Sequence edits to an antibody Fv modelled against an antitoxin Xre/MbcA/ParS-like protein

The target was the antitoxin Xre/MbcA/ParS-like toxin-binding domain-containing protein from Gammaproteobacteria.

Target sequence: MDEVQFEIGRKGAERIAGRWGLAQEQIELLLSNDLERISYVLGIYKALRIIYPTEERANAWPAKPNRAFGGRSALDLMLEGDLAKVRRYLDGQCFEVPEEMESAAQAARVLRDDERY

Starting Fv, with the heavy and light chains each numbered sequentially: VH: EVQLLESGGGVVQPGGSLRLSCAASGFTFSNNVINWVRQAPGRGLEWVSAIRGSGGTAYYADSVKGRFTISRDNSKNTLYLQMNSLRAEDTAVYYCAKPSSDYDPDRLILPWAYWGQGTLVTVSS VL: DIVMTQSPLSLPVTPGEPASISCRSSQSLEDALGDDTFDWYLQKPGQSPQLLIYLVSNRASGVPDRFSGSGSGTDFTLKISRVEAEDVGVYYCMQKFYPPRTFGQGTRLEIK

Predicted complex (target, then binder):
């Protein structure tokens, strides 16, 4: 594994988890210096940005109670280590999105480091 | 006008193969997930397979996984279903269906507003 | 797989009478946007399926207002306020929440 690639991924995942409202101790628990967990967080974020038209709505979703999770939030599942269930839930909903729209949305997010609403 | 037209059905013996086609027009084919749905005579509807617009990702019902392959040729606006190792239980009318062309950024799951006429596949000895 | 259970499976109706069809999913169909990803389809005799109601309660284009859908979570209902002869066919509920997409068994509506 490339140490530079791992560190870039971890830093990105930490920033994302912070935007979801997790405290630093929770972020450490979530990521556990584990490439698989980091990859899930990045993938979950990408799926949310495809689903939601704004970053604000995408970042608000993980903390919301969800009937598909028995009234728990996606964050509850992720902190218990079940990131895969959250990813599969979101993947089922991204399947219908036109791939051209996915690419445009991802490109816009890369350009949005200093975006204003 | 959106149109979907299935073809390639016919009579085959068990273990045989058929390739179904779904010719599409009236919309941007490459932007659409297209589905195969089948209906055995006198029975209900069963989803079979779907493929994303680029052709890079496909899903299959467990009943056909490993035997059927969905594909698309975006230059010909055509969806395909290659059916191998056919069984009597695969006997059905096969439809292609697509979501509405009206993309809505506030709704990801679009209704299947367009269906073809269907093509009959009969697997009998 | 998400199991969709319709009732009744056979529905003989006198023209002008109301009709009601129930469908239950084996799990919640609420997607990340808060929509219940549940549709109704009608297959008239000799025809392909056609979209009737999408996302629980939205009538497709050209569907008369005597058709209405309701429900949430796992329990959904299609109602026809006054059945007409042209309403004969098989009604299917379907979930689009997660692959594989699954249908109910179908409810055959017939004129008595």
């Amino acid at each position: 594994m490339d140490e530079v690639q791992f560190e870039i991924g971890r830093k990105g995942a930490e920033r994302i988890a912070g935007r979801w409202g997790l405290a630093q101790e929770q972020i450490e628990l979530l990521l556990s210096n584990d490439l698989e967990r980091i990859s899930y967080v990045l993938g979950i974020y990408k799926a949310l940005r495809i689903i939601y038209p704004t970053e604000e709505r995408a970042n608000a979703w993980p903390a919301k109670p969800n009937r598909a999770f028995g009234g728990r939030s996606a964050l509850d599942l992720m902190l218990e280590g079940d990131l895969a269930k959250v990813r599969r839930y979101l993947d089922g909903q991204c399947f219908e999105v036109p791939e051209e729209m996915e690419s445009a949305a991802q490109a816009a997010r890369v350009l949005r480091d200093d975006e204003r609403y | 006008e959106v149109q979907l037209l299935e073809s390639g059905g016919g009579v085959v013996q068990p273990g045989g193969s058929l390739r179904l086609s779904c010719a599409a027009s009236g919309f941007t084919f490459s932007n659409n997930v297209i589905n195969w749905v089948r209906q055995a005579p006198g029975r209900g509807l069963e989803w079979v397979s779907a493929i994303r617009g680029s052709g890079g990702t496909a899903y299959y019902a467990d009943s056909v996984k490993g035997r059927f392959t969905i594909s698309r040729d975006n230059s010909k606006n055509t969806l395909y279903l290659q059916m191998n190792s056919l069984r009597a239980e695969d006997t059905a009318v096969y439809y292609c269906a697509k979501p509405s062309s009206d993309y809505d950024p506030d709704r990801l799951i679009l209704p299947w507003a367009y269906w073809g006429q269907g093509t009959l596949v009969t697997v009998s000895s | 797989d998400i199991v969709m259970t319709q009732s009744p499976l056979s529905l003989p109706v006198t023209p002008g009478e109301p009709a009601s069809i129930s469908c239950r999913s084996s799990q919640s169909l609420e997607d990340a946007l808060g929509d219940d990803t549940f549709d109704w389809y009608l297959q008239k005799p000799g025809q392909s399926p056609q979209l009737l109601i999408y996302l629980v309660s939205n009538r497709a284009s050209g569907v008369p207002d005597r058709f209405s859908g309701s429900g949430s979570g796992t329990d959904f209902t299609l109602k026809i306020s006054r059945v007409e002869a042209e309403d004969v066919g098989v009604y299917y509920c379907m979930q689009k929440f997660y692959p594989p997409r699954t249908f109910g068994q179908g409810t055959r509506l017939e004129i008595k």

All structures and outcomes described here were computed predictions, not laboratory measurements.

Candidate 1, with heavy P to V at position 99 and light S to G at position 28, was a poorer predicted binder than the starting design, which remained the reference. Heavy P99 had grazed target E96, and light S28 had rested against target R67. The candidate could not be placed reliably on the target. Both edits may have loosened their loops, but their effects were not separable.

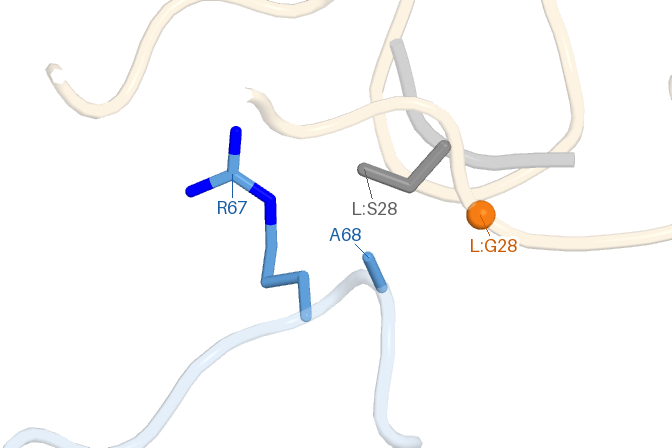
Light S to G at position 28, with the old side chain in gray, the new residue in orange and target R67 and A68 in blue. These views use one predicted model apiece and draw its polar contacts as dashes; some don't hold up in repeat predictions, and the text doesn't count them.

Candidate 2 carried four light-chain edits: D to E at position 31, L to F at position 33, Y to H at position 98 and R to G at position 101. Predicted affinity was much lower. In the reference, light D31 met target Y89 and Q93, light L33 met target I51 and Y52, and light Y98 met target R88 and G92. Glycine could not retain the salt bridge from light R101 to target E96, but without a dependable model the cause remained open.

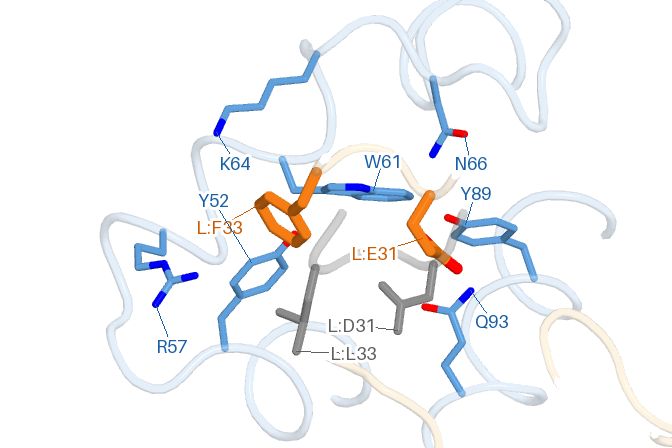
Light L to F at position 33 and D to E at position 31, overlaid on the reference pose near target Y52, W61, Y89 and Q93.

Candidate 3, light L to F at position 33 alone, was predicted to be damaging. The leucine had lain against target I51 and Y52. A rigid aromatic ring may have fitted poorly there, although the new binding geometry was uncertain.

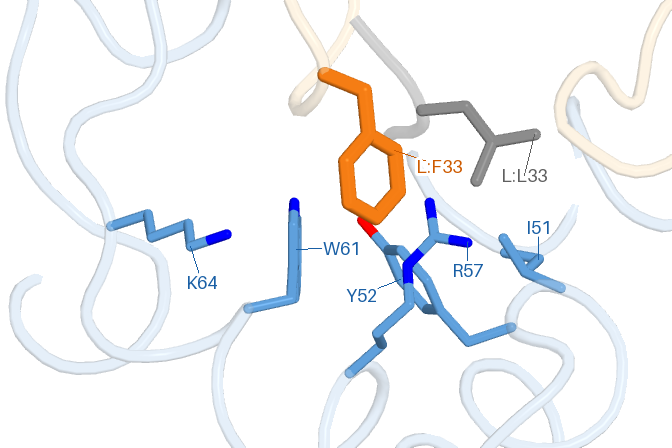
Light L to F at position 33, overlaid on the reference pose near target I51, Y52 and W61.

Candidate 4 combined heavy S to A at position 101 with light D to N at position 31, F to V at position 97 and P to I at position 99. The modelled interface improved greatly, and this became the reference. Light P99 had only brushed target G92, whereas the isoleucine sat against both G92 and F95. Light N31 and V97 kept their predecessors' contacts, and heavy position 101 still had no stable partner. Target E96 gained a hydrogen bond from heavy W112 and a salt bridge from light K96, while losing contact with heavy I109. Better burial of target F95 plausibly helped, but no edit was isolated.

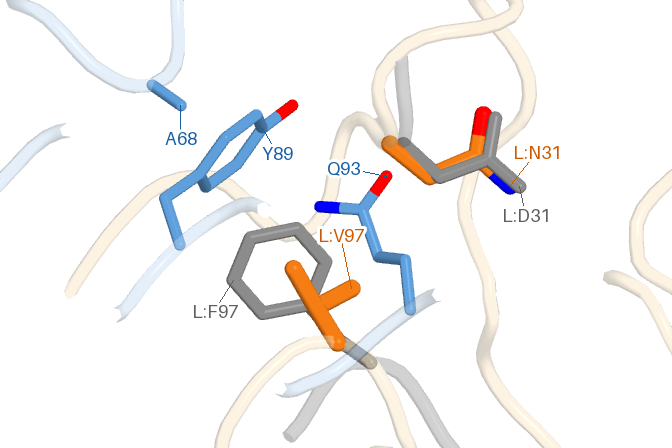
Light F to V at position 97 and D to N at position 31, with target A68, Y89 and Q93.

Candidate 5 had heavy A to F at position 50, G to R at position 53 and Y to S at position 103, plus light R to K at position 101. It was a much poorer predicted binder. Heavy A50 had adjoined target F95, heavy G53 had skimmed target E99, and heavy Y103 had covered target V97 and P98. Light R101 had bonded to target E96 and the G92 backbone. No trustworthy complex emerged, so crowding and lost nonpolar contact were only possible explanations.

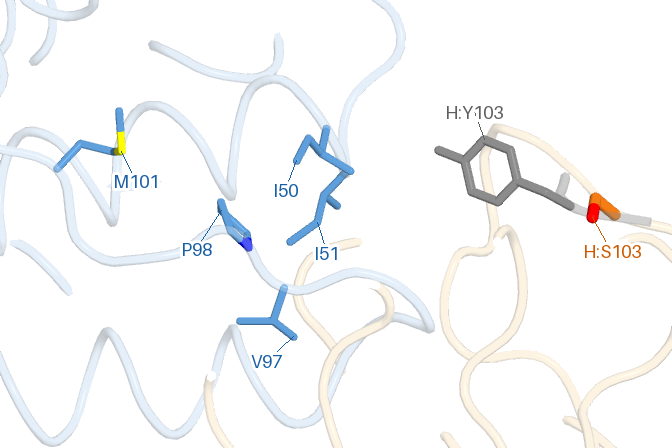
Heavy Y to S at position 103, with target V97, P98 and M101.

Candidate 6 carried four heavy-chain edits: G to Y at position 53, S to R at position 54, Y to W at position 103 and W to R at position 112. The modelled interface deteriorated sharply. Heavy S54 and W112 had hydrogen-bonded to target E99 and E96, respectively. The larger residues at heavy positions 53, 54 and 103 may have obstructed this stretch of the target, but the placement was too uncertain to tell.

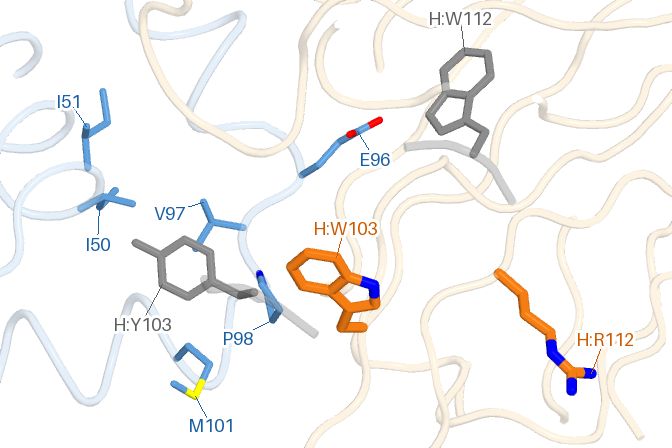
Heavy Y to W at position 103 and W to R at position 112, overlaid on the reference pose near target E96, V97 and P98.

Candidate 7, heavy L to F at position 108, left predicted affinity about the same and was not retained. The ring kept the leucine's contact with target I51 and also reached Q93 and V97, while heavy Y103 lost target P98. These changes may have offset each other.

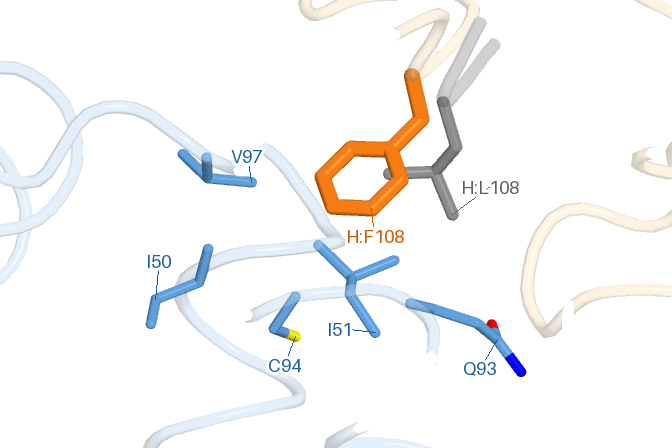
Heavy L to F at position 108, with target I51, Q93 and V97.

Candidate 8, with heavy N to T at position 31 and light Y to L at position 98, was a better predicted binder and became the reference. Heavy T31 preserved the hydrogen bond to target E100 and added contact with E99, including a hydrogen bond between backbones. Light L98 kept target Y89 and reached R88, which also gained a salt bridge from light D1 and a backbone hydrogen bond from light I99. Either edit could have accounted for the improvement.

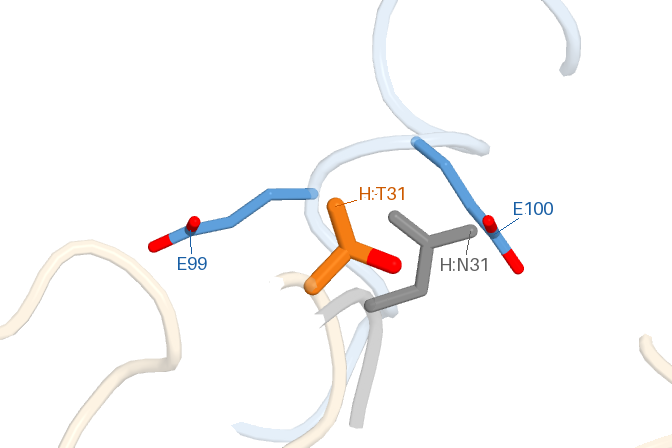
Heavy N to T at position 31 near target E99 and E100, with the earlier binder overlaid on the new pose.

Candidate 9 joined heavy P to D at position 105 and W to M at position 112 with light L to Q at position 33 and T to S at position 37. The set was predicted to be tolerated, without displacing the reference. Heavy M112 lost the hydrogen bond to target E96. Light Q33, perhaps helped by its flexibility, stayed against target I51 and Y52 and added a hydrogen bond to the I51 backbone. The other two positions had no persistent contacts before or after.

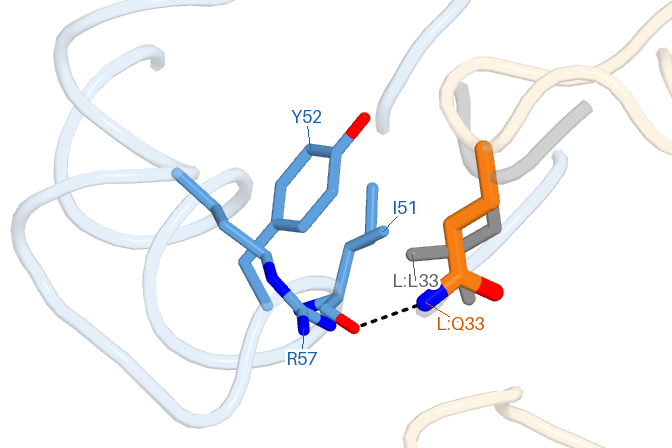
Light L to Q at position 33, with target I51, Y52 and R57.

Candidate 10, light N to Y at position 31, had much lower predicted affinity. Contact with target Q93 survived, but the backbone hydrogen bond to target Y89 disappeared. Accommodating the large ring probably shifted the loop's main chain.

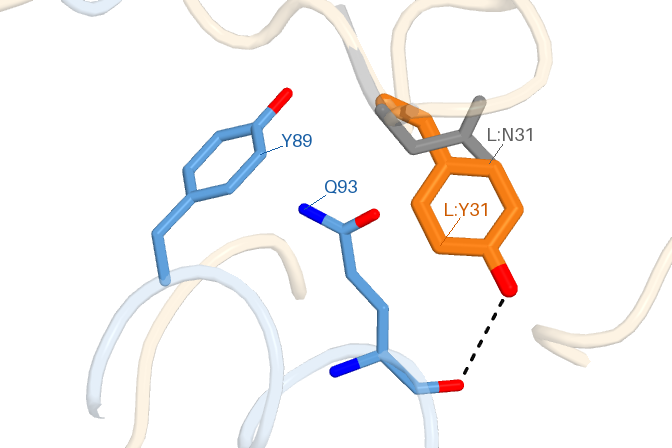
Light N to Y at position 31, with target Y89 and Q93.

Candidate 11, light L to I at position 98, was a comparable predicted binder, and the reference stood. Isoleucine retained target Y89 but not R88, suggesting that this side chain's contact with R88 was dispensable.

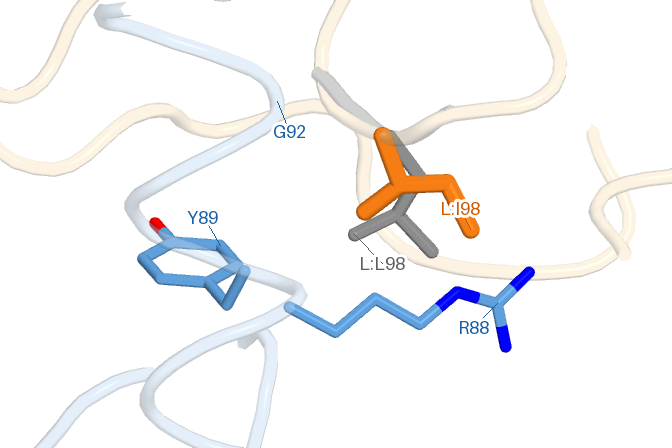
Light L to I at position 98, with target R88, Y89 and G92.

Candidate 12 paired heavy Y to F at position 59 with light L to F at position 98 and was predicted to be severely damaging. Lacking the hydroxyl, heavy F59 still met target F95 but could not hydrogen-bond to D91. Light F98 kept only target Y89. Hydrogen bonds from heavy T31 to target E99 and E100, and from heavy N35 to target E96, also vanished, suggesting a wider shift that either edit might have caused.

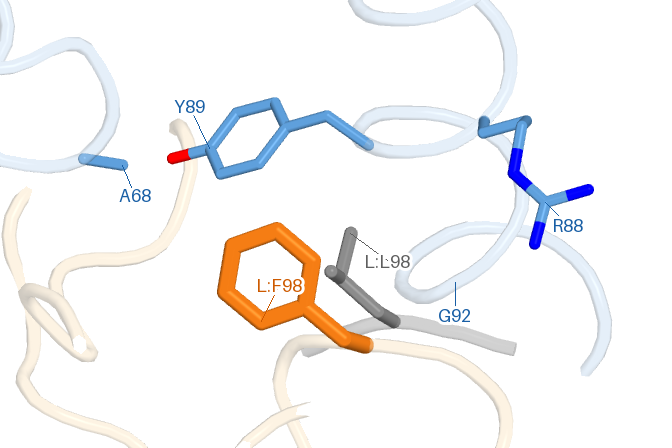
Light L to F at position 98, with target R88, Y89 and G92.

With candidate 13, heavy W to F at position 112, predicted affinity was essentially unchanged, and the edit was not kept. Phenylalanine lacked the indole NH and made only glancing contact with target E96. As in candidate 9, the hydrogen bond appeared expendable, perhaps because E96 had other polar partners.

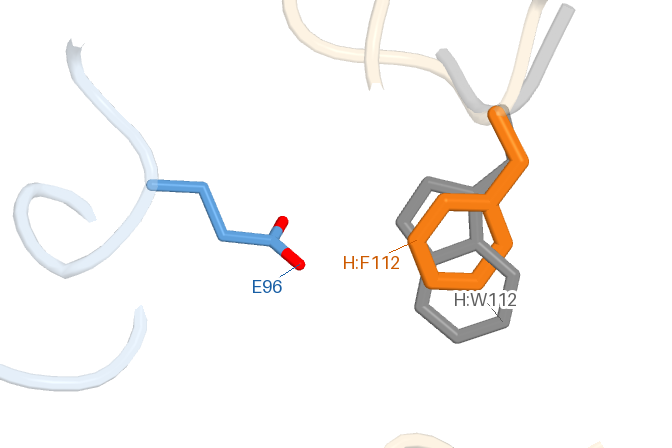
Heavy W to F at position 112, with target E96.

Candidate 14, with light S to T at position 28 and I to S at position 99, was predicted to be tolerated but was not adopted. Light T28 still met target R67. Light S99 gave up contact with target G92 and F95 but kept the backbone hydrogen bond to R88. Light R101 moved against target F95, possibly compensating.

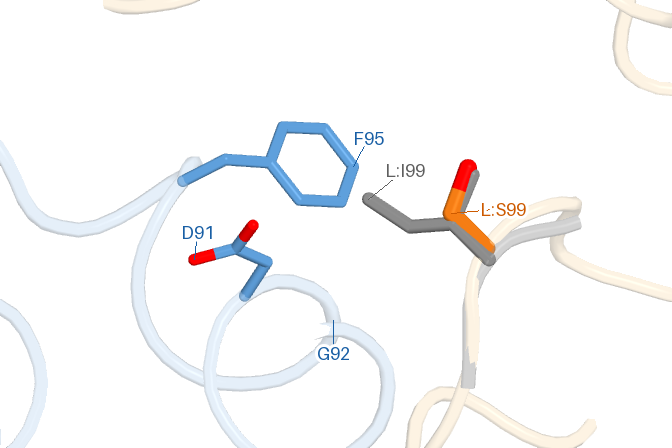
Light I to S at position 99, with target D91, G92 and F95.

In candidate 15, heavy I to L at position 51 accompanied light L to G at position 98, and the modelled interface deteriorated. Heavy position 51 lost a marginal contact with target F95. Light G98 no longer reached target R88 or Y89, and R88 also lost its bonds to light D1 and I99. Removal of the light-chain leucine seemed the likelier cause, though it was not tested alone.

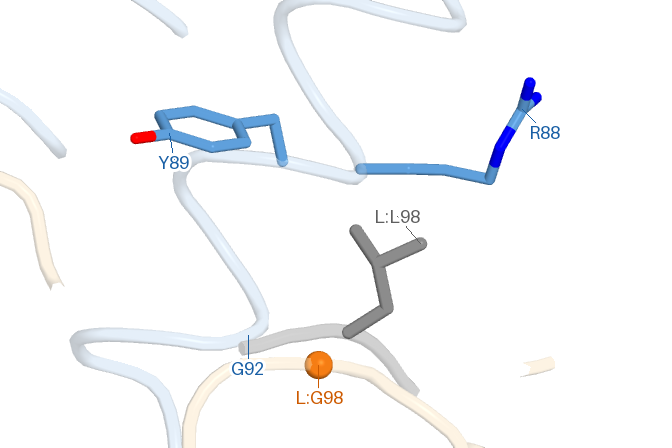
Light L to G at position 98, with target R88, Y89 and G92.

Candidate 16, heavy D to T at position 102, was predicted to be advantageous and became the reference. The aspartate had no stable contact and the threonine only grazed target M101, so contacts did not explain the gain. Removing a negative charge near an acidic stretch of the target may have helped.

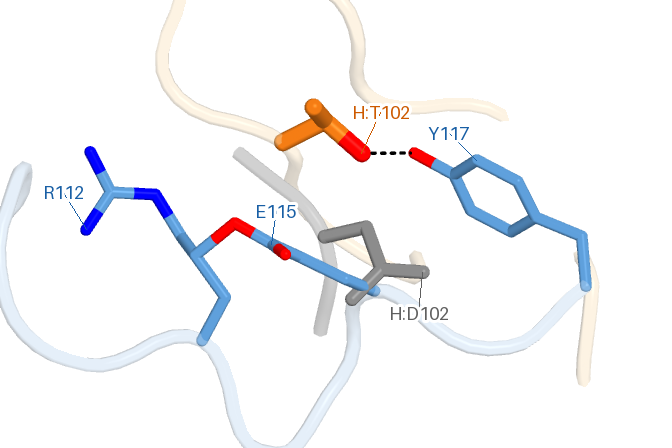
Heavy D to T at position 102 with target R112, E115 and Y117, the earlier binder being overlaid on the new pose.

Candidate 16 was the best design overall and a much better predicted binder than the start. It carried heavy T31, A101 and T102 and light N31, V97, L98 and I99.

Final sequence: VH: EVQLLESGGGVVQPGGSLRLSCAASGFTFSTNVINWVRQAPGRGLEWVSAIRGSGGTAYYADSVKGRFTISRDNSKNTLYLQMNSLRAEDTAVYYCAKPSATYDPDRLILPWAYWGQGTLVTVSS VL: DIVMTQSPLSLPVTPGEPASISCRSSQSLENALGDDTFDWYLQKPGQSPQLLIYLVSNRASGVPDRFSGSGSGTDFTLKISRVEAEDVGVYYCMQKVLIPRTFGQGTRLEIK

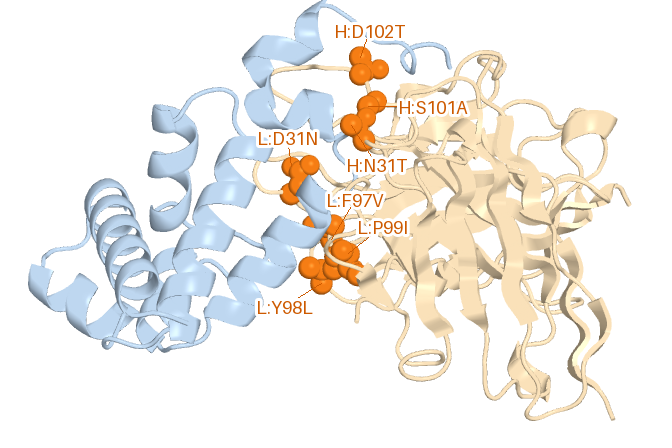
The final complex, with the target in pale blue, the binder in pale orange and side chains differing from the start as orange spheres.

Overall, the predictions favored a binder that enclosed target F95 with heavy V33, A50, R52 and Y59 and paired the target's charges. Light K96 and R101 met target E96, heavy R52 met target E102, and the acidic light D1, light E30 and heavy D106 met target R88, R67 and R57, respectively. Light positions 30 to 32 supplied backbone hydrogen bonds to target Y89. The favored designs had a compact polar residue at light 31, leucine or glutamine at light 33, a branched aliphatic residue at light 98, and threonine at heavy 31 and 102. Heavy 108 and 112 accepted other hydrophobic residues. The predictions argued against aromatic rings at light 31 and 33 and, on the weaker evidence of combined edits, against glycine or phenylalanine at light 98, bulky residues at heavy 50, 53 and 54, and loss of the heavy Y59 hydroxyl.